The site on the antirestriction protein ArdA from Sulfurimonas posed a mixed chemical problem. A binder had to cover aromatic and aliphatic side chains (Tyr4, Tyr11, Leu16, Trp20) while accommodating exposed backbone and charges of both signs (Arg40, Asp58, Glu68).

Target sequence: MRVYITDLEAYNCGHLVGNWYTLPMNEDLLAEAIENELQRGKEICNSDHYHEEFFITDYECDYLVISEYSSLTNLNEIAEKMEALDEQQQTAVKIMLENNLANDIDSAIENIDNLICTGEVKISDVAYNYVNDCGLLETMPENLQSYFDYDKLGRDMEIEGSYFEDSDGVLWEYVA

Starting minibinder, 66 residues: RLPRMRELSPDEARAVLRAFGLPADDEIIYARSLEKPDGTILYDIRREDRSDNVSADPDDPAAALR

Predicted starting complex, target first:
Amino acid sequence: MRVYITDLEAYNCGHLVGNWYTLPMNEDLLAEAIENELQRGKEICNSDHYHEEFFITDYECDYLVISEYSSLTNLNEIAEKMEALDEQQQTAVKIMLENNLANDIDSAIENIDNLICTGEVKISDVAYNYVNDCGLLETMPENLQSYFDYDKLGRDMEIEGSYFEDSDGVLWEYVA
Amino acid sequence: RLPRMRELSPDEARAVLRAFGLPADDEIIYARSLEKPDGTILYDIRREDRSDNVSADPDDPAAALR
């Protein structure tokens, strides 16, 4: 998560003063870095005004929509919780937040086991694994099993189930 | 919604510096713009030896060159 933090007083005075900050960041170091930016803005503007206010004017985050006045303390906490997860857990949380399966990161983490990675990019392969793992064709003569339409089953599973793609096109199933 | 920020290419940054009558022959380290709701464009252009912040005023003839 990266946020571009802009000196509000400098902005109102006609100067672009700001920087990128990578979150999570130590809170004391972040506060100091922003204070130094605001002091730089005061010097650039040659201002006798207080430069105490800032706002977010750009961001890079693939799981949240960030607004101009989003709380940096809250964003930093979210970034810390995300960084504490492994890659599979991060992918699950991103899917849950992006698809409104959870309202916040704490809820997403609490319910992380409700989202299962299928390991497959095609719904027909998910269907095959389901049939094979459950032995659903065991009572069928072996010479008839090869005629089973996994594409049709996969389409029906996708209609009736809750499947979501990650950034690599891998399918995840929501099982709550 | 956020204001529209954009990164400038080195050539775009040099064009802005020339339009404001500033030295443009140094290496560009960092160049960004922010468009305000009223159409004013703010620039932060940093060169190896110095940093210049410039503003395009709608009433400024140089602003029409952006």
């Amino acid at each position: 998560m990266r946020v571009y933090i802009t000196d509000l007083e400098a902005y109102n005075c006609g100067h672009l003063v700001g920087n990128w900050y990578t979150l999570p960041m130590n809170e004391d170091l972040l506060a100091e870095a922003i204070e130094n930016e605001l002091q730089r803005g005061k010097e650039i503007c040659n201002s006798d005004h207080y430069h105490e206010e800032f706002f977010i004017t750009d961001y890079e985050c693939d799981y949240l929509v960030i607004s101009e006045y989003s709380s940096l303390t809250n964003l930093n906490e979210i970034a810390e919780k995300m960084e504490a997860l492994d890659e599979q857990q991060q992918t699950a949380v991103k899917i849950m937040l992006e698809n409104n399966l959870a309202n916040d990161i704490d809820s997403a983490i609490e319910n992380i086991d409700n989202l299962i990675c299928t390991g497959e990019v095609k719904i027909s392969d998910v269907a095959y694994n389901y049939v094979n793992d459950c032995g659903l064709l065991e009572t069928m003569p072996e010479n008839l099993q090869s005629y089973f339409d996994y594409d049709k089953l996969g389409r029906d599973m996708e209609i009736e189930g809750s499947y979501f793609e990650d950034s690599d096109g891998v399918l995840w199933e929501y099982v709550a | 919604r956020l204001p529209r920020m954009r990164e400038l290419s080195p050539d775009e940054a040099r064009a802005v510096l020339r339009a404001f009558g500033l030295p443009a022959d140094d290496e560009i380290i960092y160049a960004r713009s922010l468009e305000k709701p009223d159409g004013t464009i703010l620039y932060d252009i940093r060169r190896e030896d110095r940093s210049d912040n410039v503003s395009a005023d709608p009433d400024d003839p140089a602003a029409a060159l952006r």

The binder met this surface with its N-terminal loop and a set of strands. All structures and outcomes here were computed, and none was checked by experiment. Every replacement was on the binder.

## Design 1

L2Y+Y30F+S33H+L42Y was predicted to be strongly unfavorable for binding. Binder Leu2 had rested against target Ile56 to Tyr59, Ser67 and Glu68, and Leu42 against target Tyr11, Gly14 and Leu16. Tyrosines may have been too bulky there, while Phe30 lacked the hydroxyl for hydrogen bonding to target Tyr4. Ser33 had been peripheral. No reliable pose emerged to separate these effects.

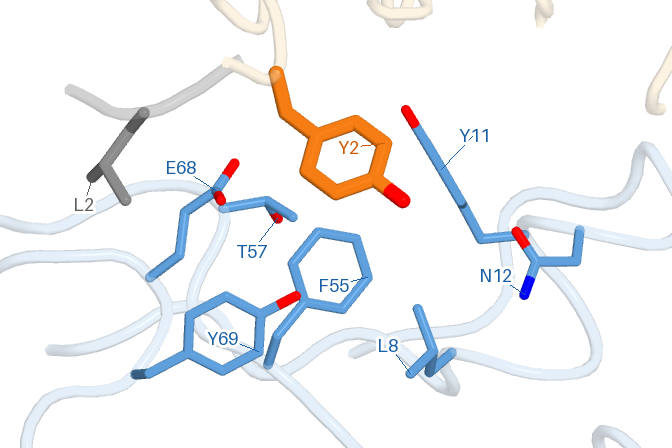
L2Y overlaid on the earlier pose near target Tyr11, Phe55, Thr57 and Glu68, with the old side chain gray, the new one orange and target residues blue. Throughout, dashed lines are the polar contacts of just the one model drawn; the description keeps to bonds found in a majority of the models.

## Design 2

For L2Q+L34I+K36F+R46Q, predicted binding deteriorated sharply, and the binder's placement became uncertain. Gln2 made a nonpolar contact polar, and Ile34 altered the branching of a side chain lying on target Tyr11, Leu16 and Thr57. Phe36 could not reproduce lysine's hydrogen bond to the target Tyr11 backbone. Binder Arg46 had bonded to target Gly18 and Asn19, though close to the like-charged Arg40.

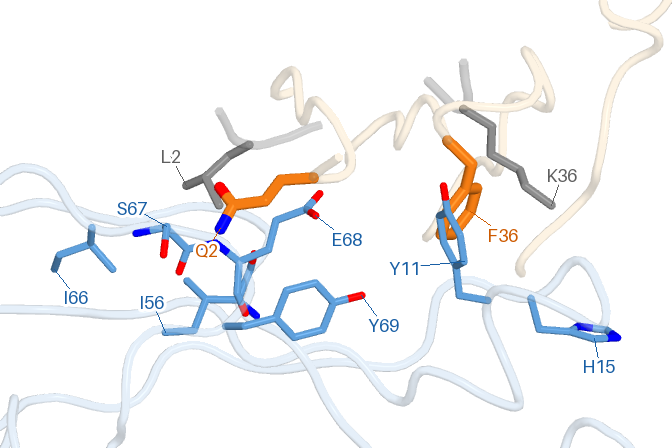
L2Q and K36F overlaid on the earlier pose, with target Tyr11, His15, Ile56 and Glu68.

## Design 3

K36V+L42E left predicted binding about level with the best design so far. Val36 gave up the backbone hydrogen bond but touched target Tyr11 and Gly14. Glu42 lay against target His15 and Leu16, losing leucine's contacts with Tyr11 and Gly14. The pose shifted: binder Arg4 gained hydrogen bonds to target Tyr11 and the Thr57 backbone, while binder Tyr30 lost its bond to Tyr4. Gains and losses may have cancelled, and the starting design was retained.

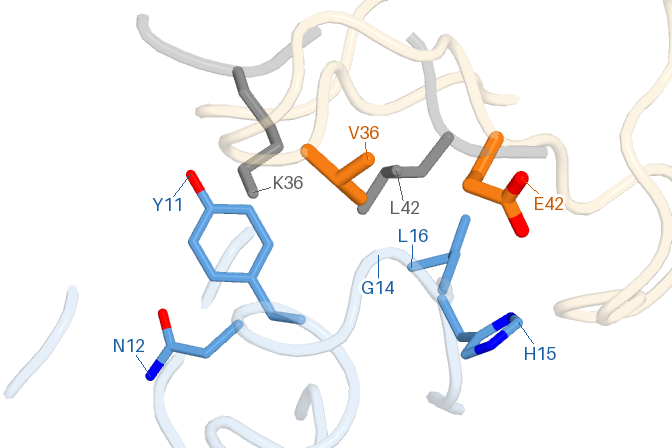
K36V and L42E beside target Tyr11, Gly14, His15 and Leu16.

## Design 4

Modelled with the target, L2P+K36N appeared a much weaker binder, without a dependable pose. Proline restricted the backbone and lacked leucine's reach across the target's Ile56 to Tyr59 strand. Asn36 may have been too short to engage target Tyr11 as lysine had.

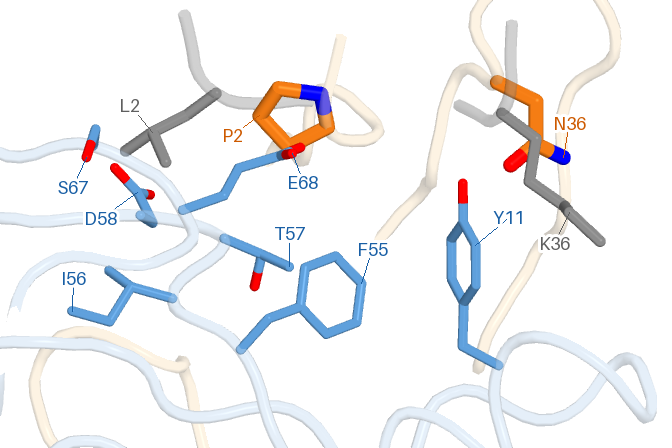
L2P and K36N overlaid on the earlier pose, with target Tyr11, Ile56, Thr57 and Glu68.

## Design 5

The takeaway for L2Y+L42A was a steep fall in predicted binding. Position 2 again received a large ring, while Ala42 removed most of the side chain covering target Tyr11, Gly14 and Leu16. Either could explain why no clear complex formed.

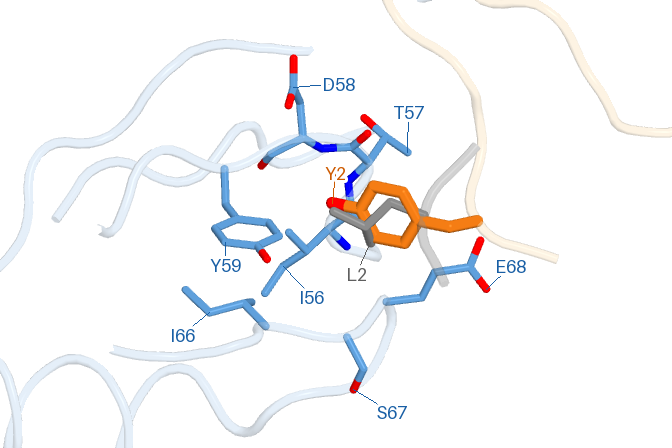
L2Y overlaid on the earlier pose, with target Ile56 to Tyr59, Ser67 and Glu68.

## Design 6

D44Y+S55N was computed to be highly unfavorable. Binder Asp44 had sat against target Leu16, and Ser55 had only grazed Gly14. Tyrosine might seem a natural partner for leucine, but it added bulk and removed a negative charge. With no trustworthy pose, the cause remained open.

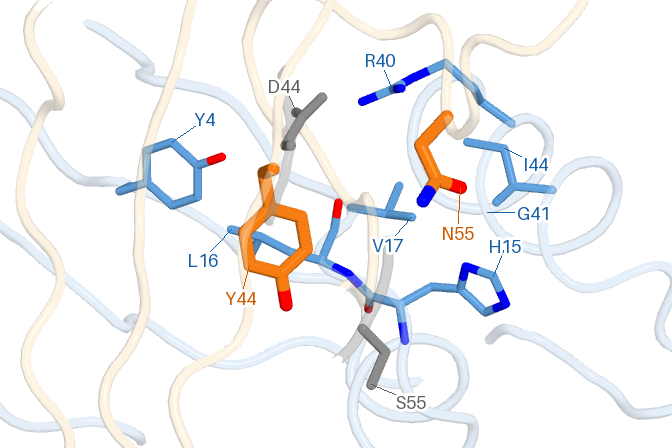
D44Y and S55N overlaid on the earlier pose, with target His15, Leu16 and Arg40.

## Design 7

With Y30H+Y43F, binding probably improved. His30, a smaller polar ring, kept both the packing and the hydrogen bond with target Tyr4. Phe43, like the tyrosine before it, only brushed target Leu16. Elsewhere, binder Asn53 gained a backbone hydrogen bond to target His15, and Arg46 lost its bond to Asn19. These contacts did not clearly explain the gain. Both replacements were carried forward.

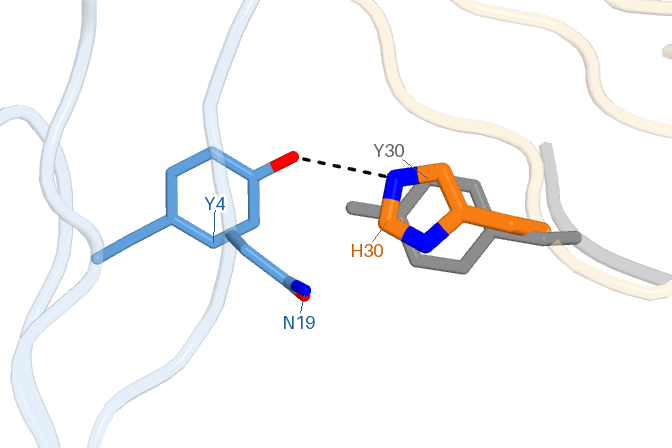
Y30H beside target Tyr4 and Asn19.

## Design 8

R1D+R32K+L42I+N53L put predicted binding far below the best design so far, with no settled pose. Binder Arg32 had lain on target Tyr4 and Trp20 and formed a salt bridge with Asp58; lysine kept the charge but not the flat guanidinium group. Ile42 reshaped the contact with target Leu16, and Leu53 had no side-chain amide to bond to that residue's backbone. Arg1 had made no lasting contact.

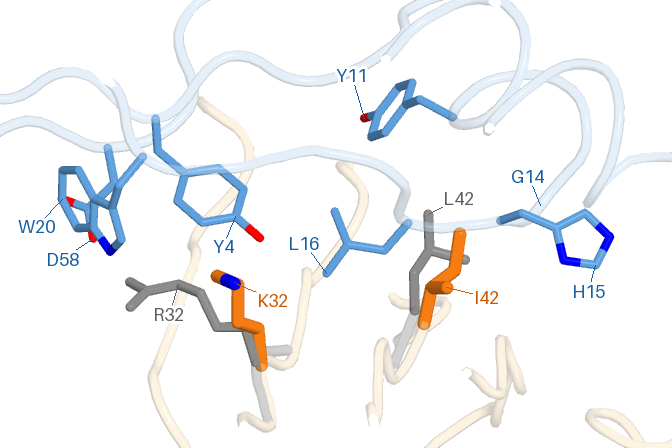
R32K and L42I overlaid on the earlier pose, with target Tyr4, Leu16, Trp20 and Asp58.

## Design 9

In the model, R32L+S33I+S51W+S55H seemed a far weaker binder and could not be placed reliably. Leu32 could not form the salt bridge with target Asp58. The serines had only skimmed target Leu16, Arg40 and Gly14, respectively, but their larger replacements may have crowded the interface.

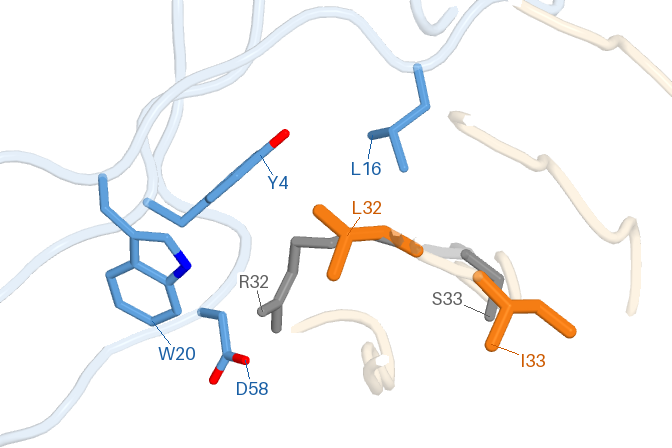
R32L and S33I with target Tyr4, Leu16, Trp20 and Asp58.

## Design 10

For R1G+P3R+R32A+R46Q, the takeaway was a large rise in predicted binding. Binder positions 1 and 3 had lacked steady contacts in the best design so far. Now the Gly1 backbone hydrogen-bonded to target Asp58. Arg3 paired backbone to backbone with target Thr57, hydrogen-bonded to Tyr11 and formed a salt bridge with Glu68. Unlike proline, arginine offered both a backbone NH and a positive charge.

Ala32 still touched target Tyr4 but gave up Trp20 and Asp58, while binder Glu7 gained a hydrogen bond to Trp20. Gln46 kept the bond to the target Gly18 backbone and rested against Arg40, plausibly relieving charge repulsion. Binder Lys36 and Asn53 lost their bonds to target Tyr11 and His15, respectively.

No single replacement could be credited, and R46Q had also appeared in design 2. The whole set was carried forward.

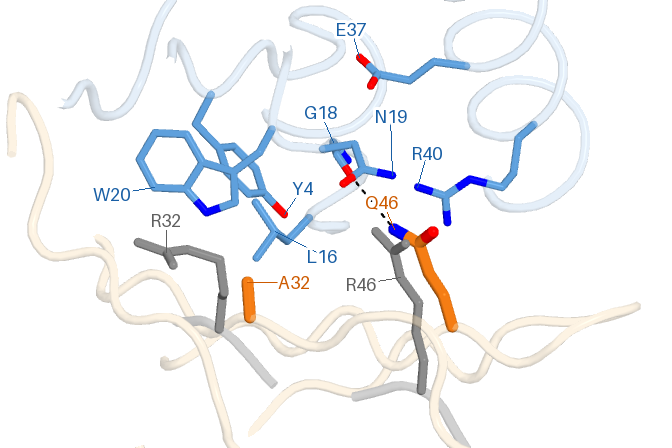
R32A and R46Q with target Tyr4, Gly18, Trp20 and Arg40.

## Design 11

A32G+D44S was predicted to be very unfavorable, leaving the pose undefined. Binder Asp44 by now touched target Leu16, hydrogen-bonded to the Gly18 backbone and formed a salt bridge with Arg40, which serine could not do. Gly32 removed the methyl group against target Tyr4 and may have loosened its strand.

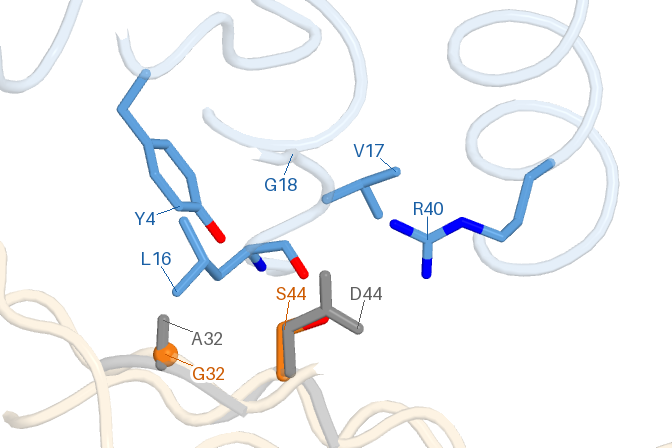
A32G and D44S overlaid on the earlier pose, with target Tyr4, Leu16, Gly18 and Arg40.

## Design 12

For E7A+K36A+P37Y+F43L, binding probably deteriorated greatly, and no convincing complex emerged. Ala7 could not accept the hydrogen bond from target Trp20, and Ala36 offered little to cover target Tyr11. Binder Pro37 and Phe43 had hardly met the target, so their replacements may have acted through the fold, if at all.

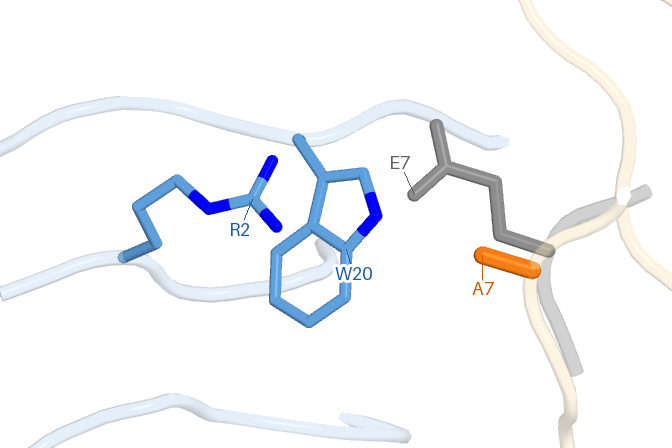
E7A overlaid on the earlier pose, with target Arg2 and Trp20.

## Design 13

L2W+M5S sent predicted binding well below the best design so far, with the pose unresolved. Tryptophan may have overfilled the space where binder Leu2 met target Ile56, Tyr59 and Ile66. Serine was probably too small and polar to replace Met5 across target Tyr4, Leu16, Thr57 and Asp58.

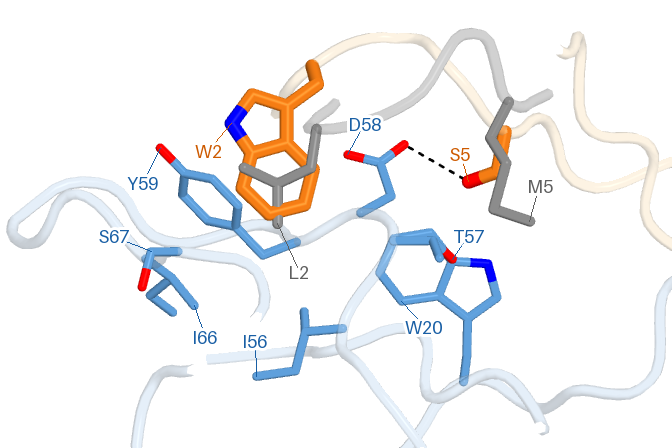
L2W and M5S with target Trp20, Ile56, Thr57, Tyr59 and Ile66.

## Design 14

The modelled E7K+K36I+D44E+N53G variant looked much weaker and found no reliable position. Lys7 reversed the charge of target Trp20's partner, and Ile36 put a branched side chain by Tyr11. Glu44 kept its charge, but its extra length may have misaligned it with target Gly18 and Arg40. Gly53 removed the side chain that had met target Leu16 and Ile44.

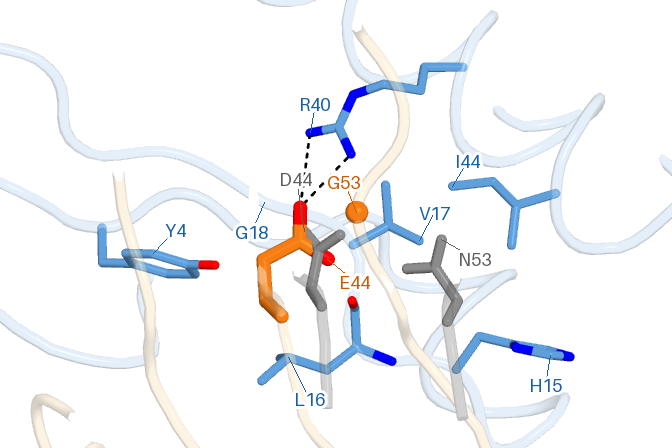
D44E and N53G with target Leu16, Gly18, Arg40 and Ile44.

## Design 15

The takeaway for L2P+H30A+K36N+N53D was a large predicted loss of binding, without a credible pose. To the replacements of design 4, it added removal of the ring that had met target Tyr4 and Asn19. Asp53 also lacked asparagine's side-chain donor, a likely partner of the target Leu16 backbone.

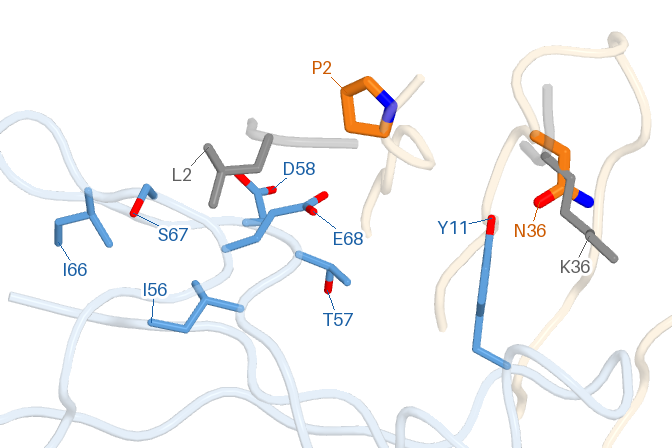
L2P and K36N overlaid on the earlier pose, with target Tyr11, Thr57, Ile66 and Glu68.

## What the target wanted

Design 10 was the overall best, with a confidently modelled interface and predicted binding far above the start. It carried R1G+P3R+Y30H+R32A+Y43F+R46Q.

Final sequence: GLRRMRELSPDEARAVLRAFGLPADDEIIHAASLEKPDGTILFDIQREDRSDNVSADPDDPAAALR

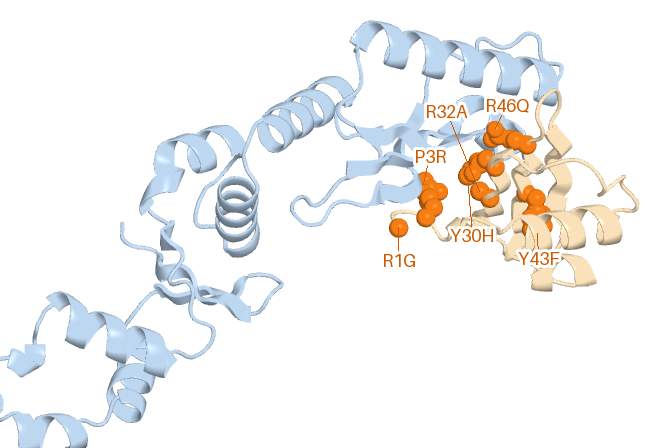
The final complex, with the target pale blue, the binder pale orange and side chains that differ from the start as orange spheres.

Because replacements always came in groups, the preferences at individual positions remained inferences. The predictions favored medium-sized nonpolar side chains at binder Leu2, Met5, Leu34 and Leu42, covering the target's Ile56 to Tyr59 strand, Tyr11 and Leu16. Glu42 with Val36 was tolerated in a shifted pose.

Around that core, they favored Gly1 and Arg3 along target Asp58 and Thr57, with the arginine reaching Glu68. Target Tyr4 suited a polar ring at binder position 30 and alanine at 32, while Trp20 suited an acceptor at 7. Near target Arg40, the favored arrangement was a short acid at binder position 44 and a neutral amide at 46, with Asn53 bonding to the Leu16 backbone.

The predictions argued against replacing binder Leu2, Asp44 or Asn53, since every design that did so fared far worse. More tentatively, they argued against shrinking Met5 or adding bulk at the marginal serines.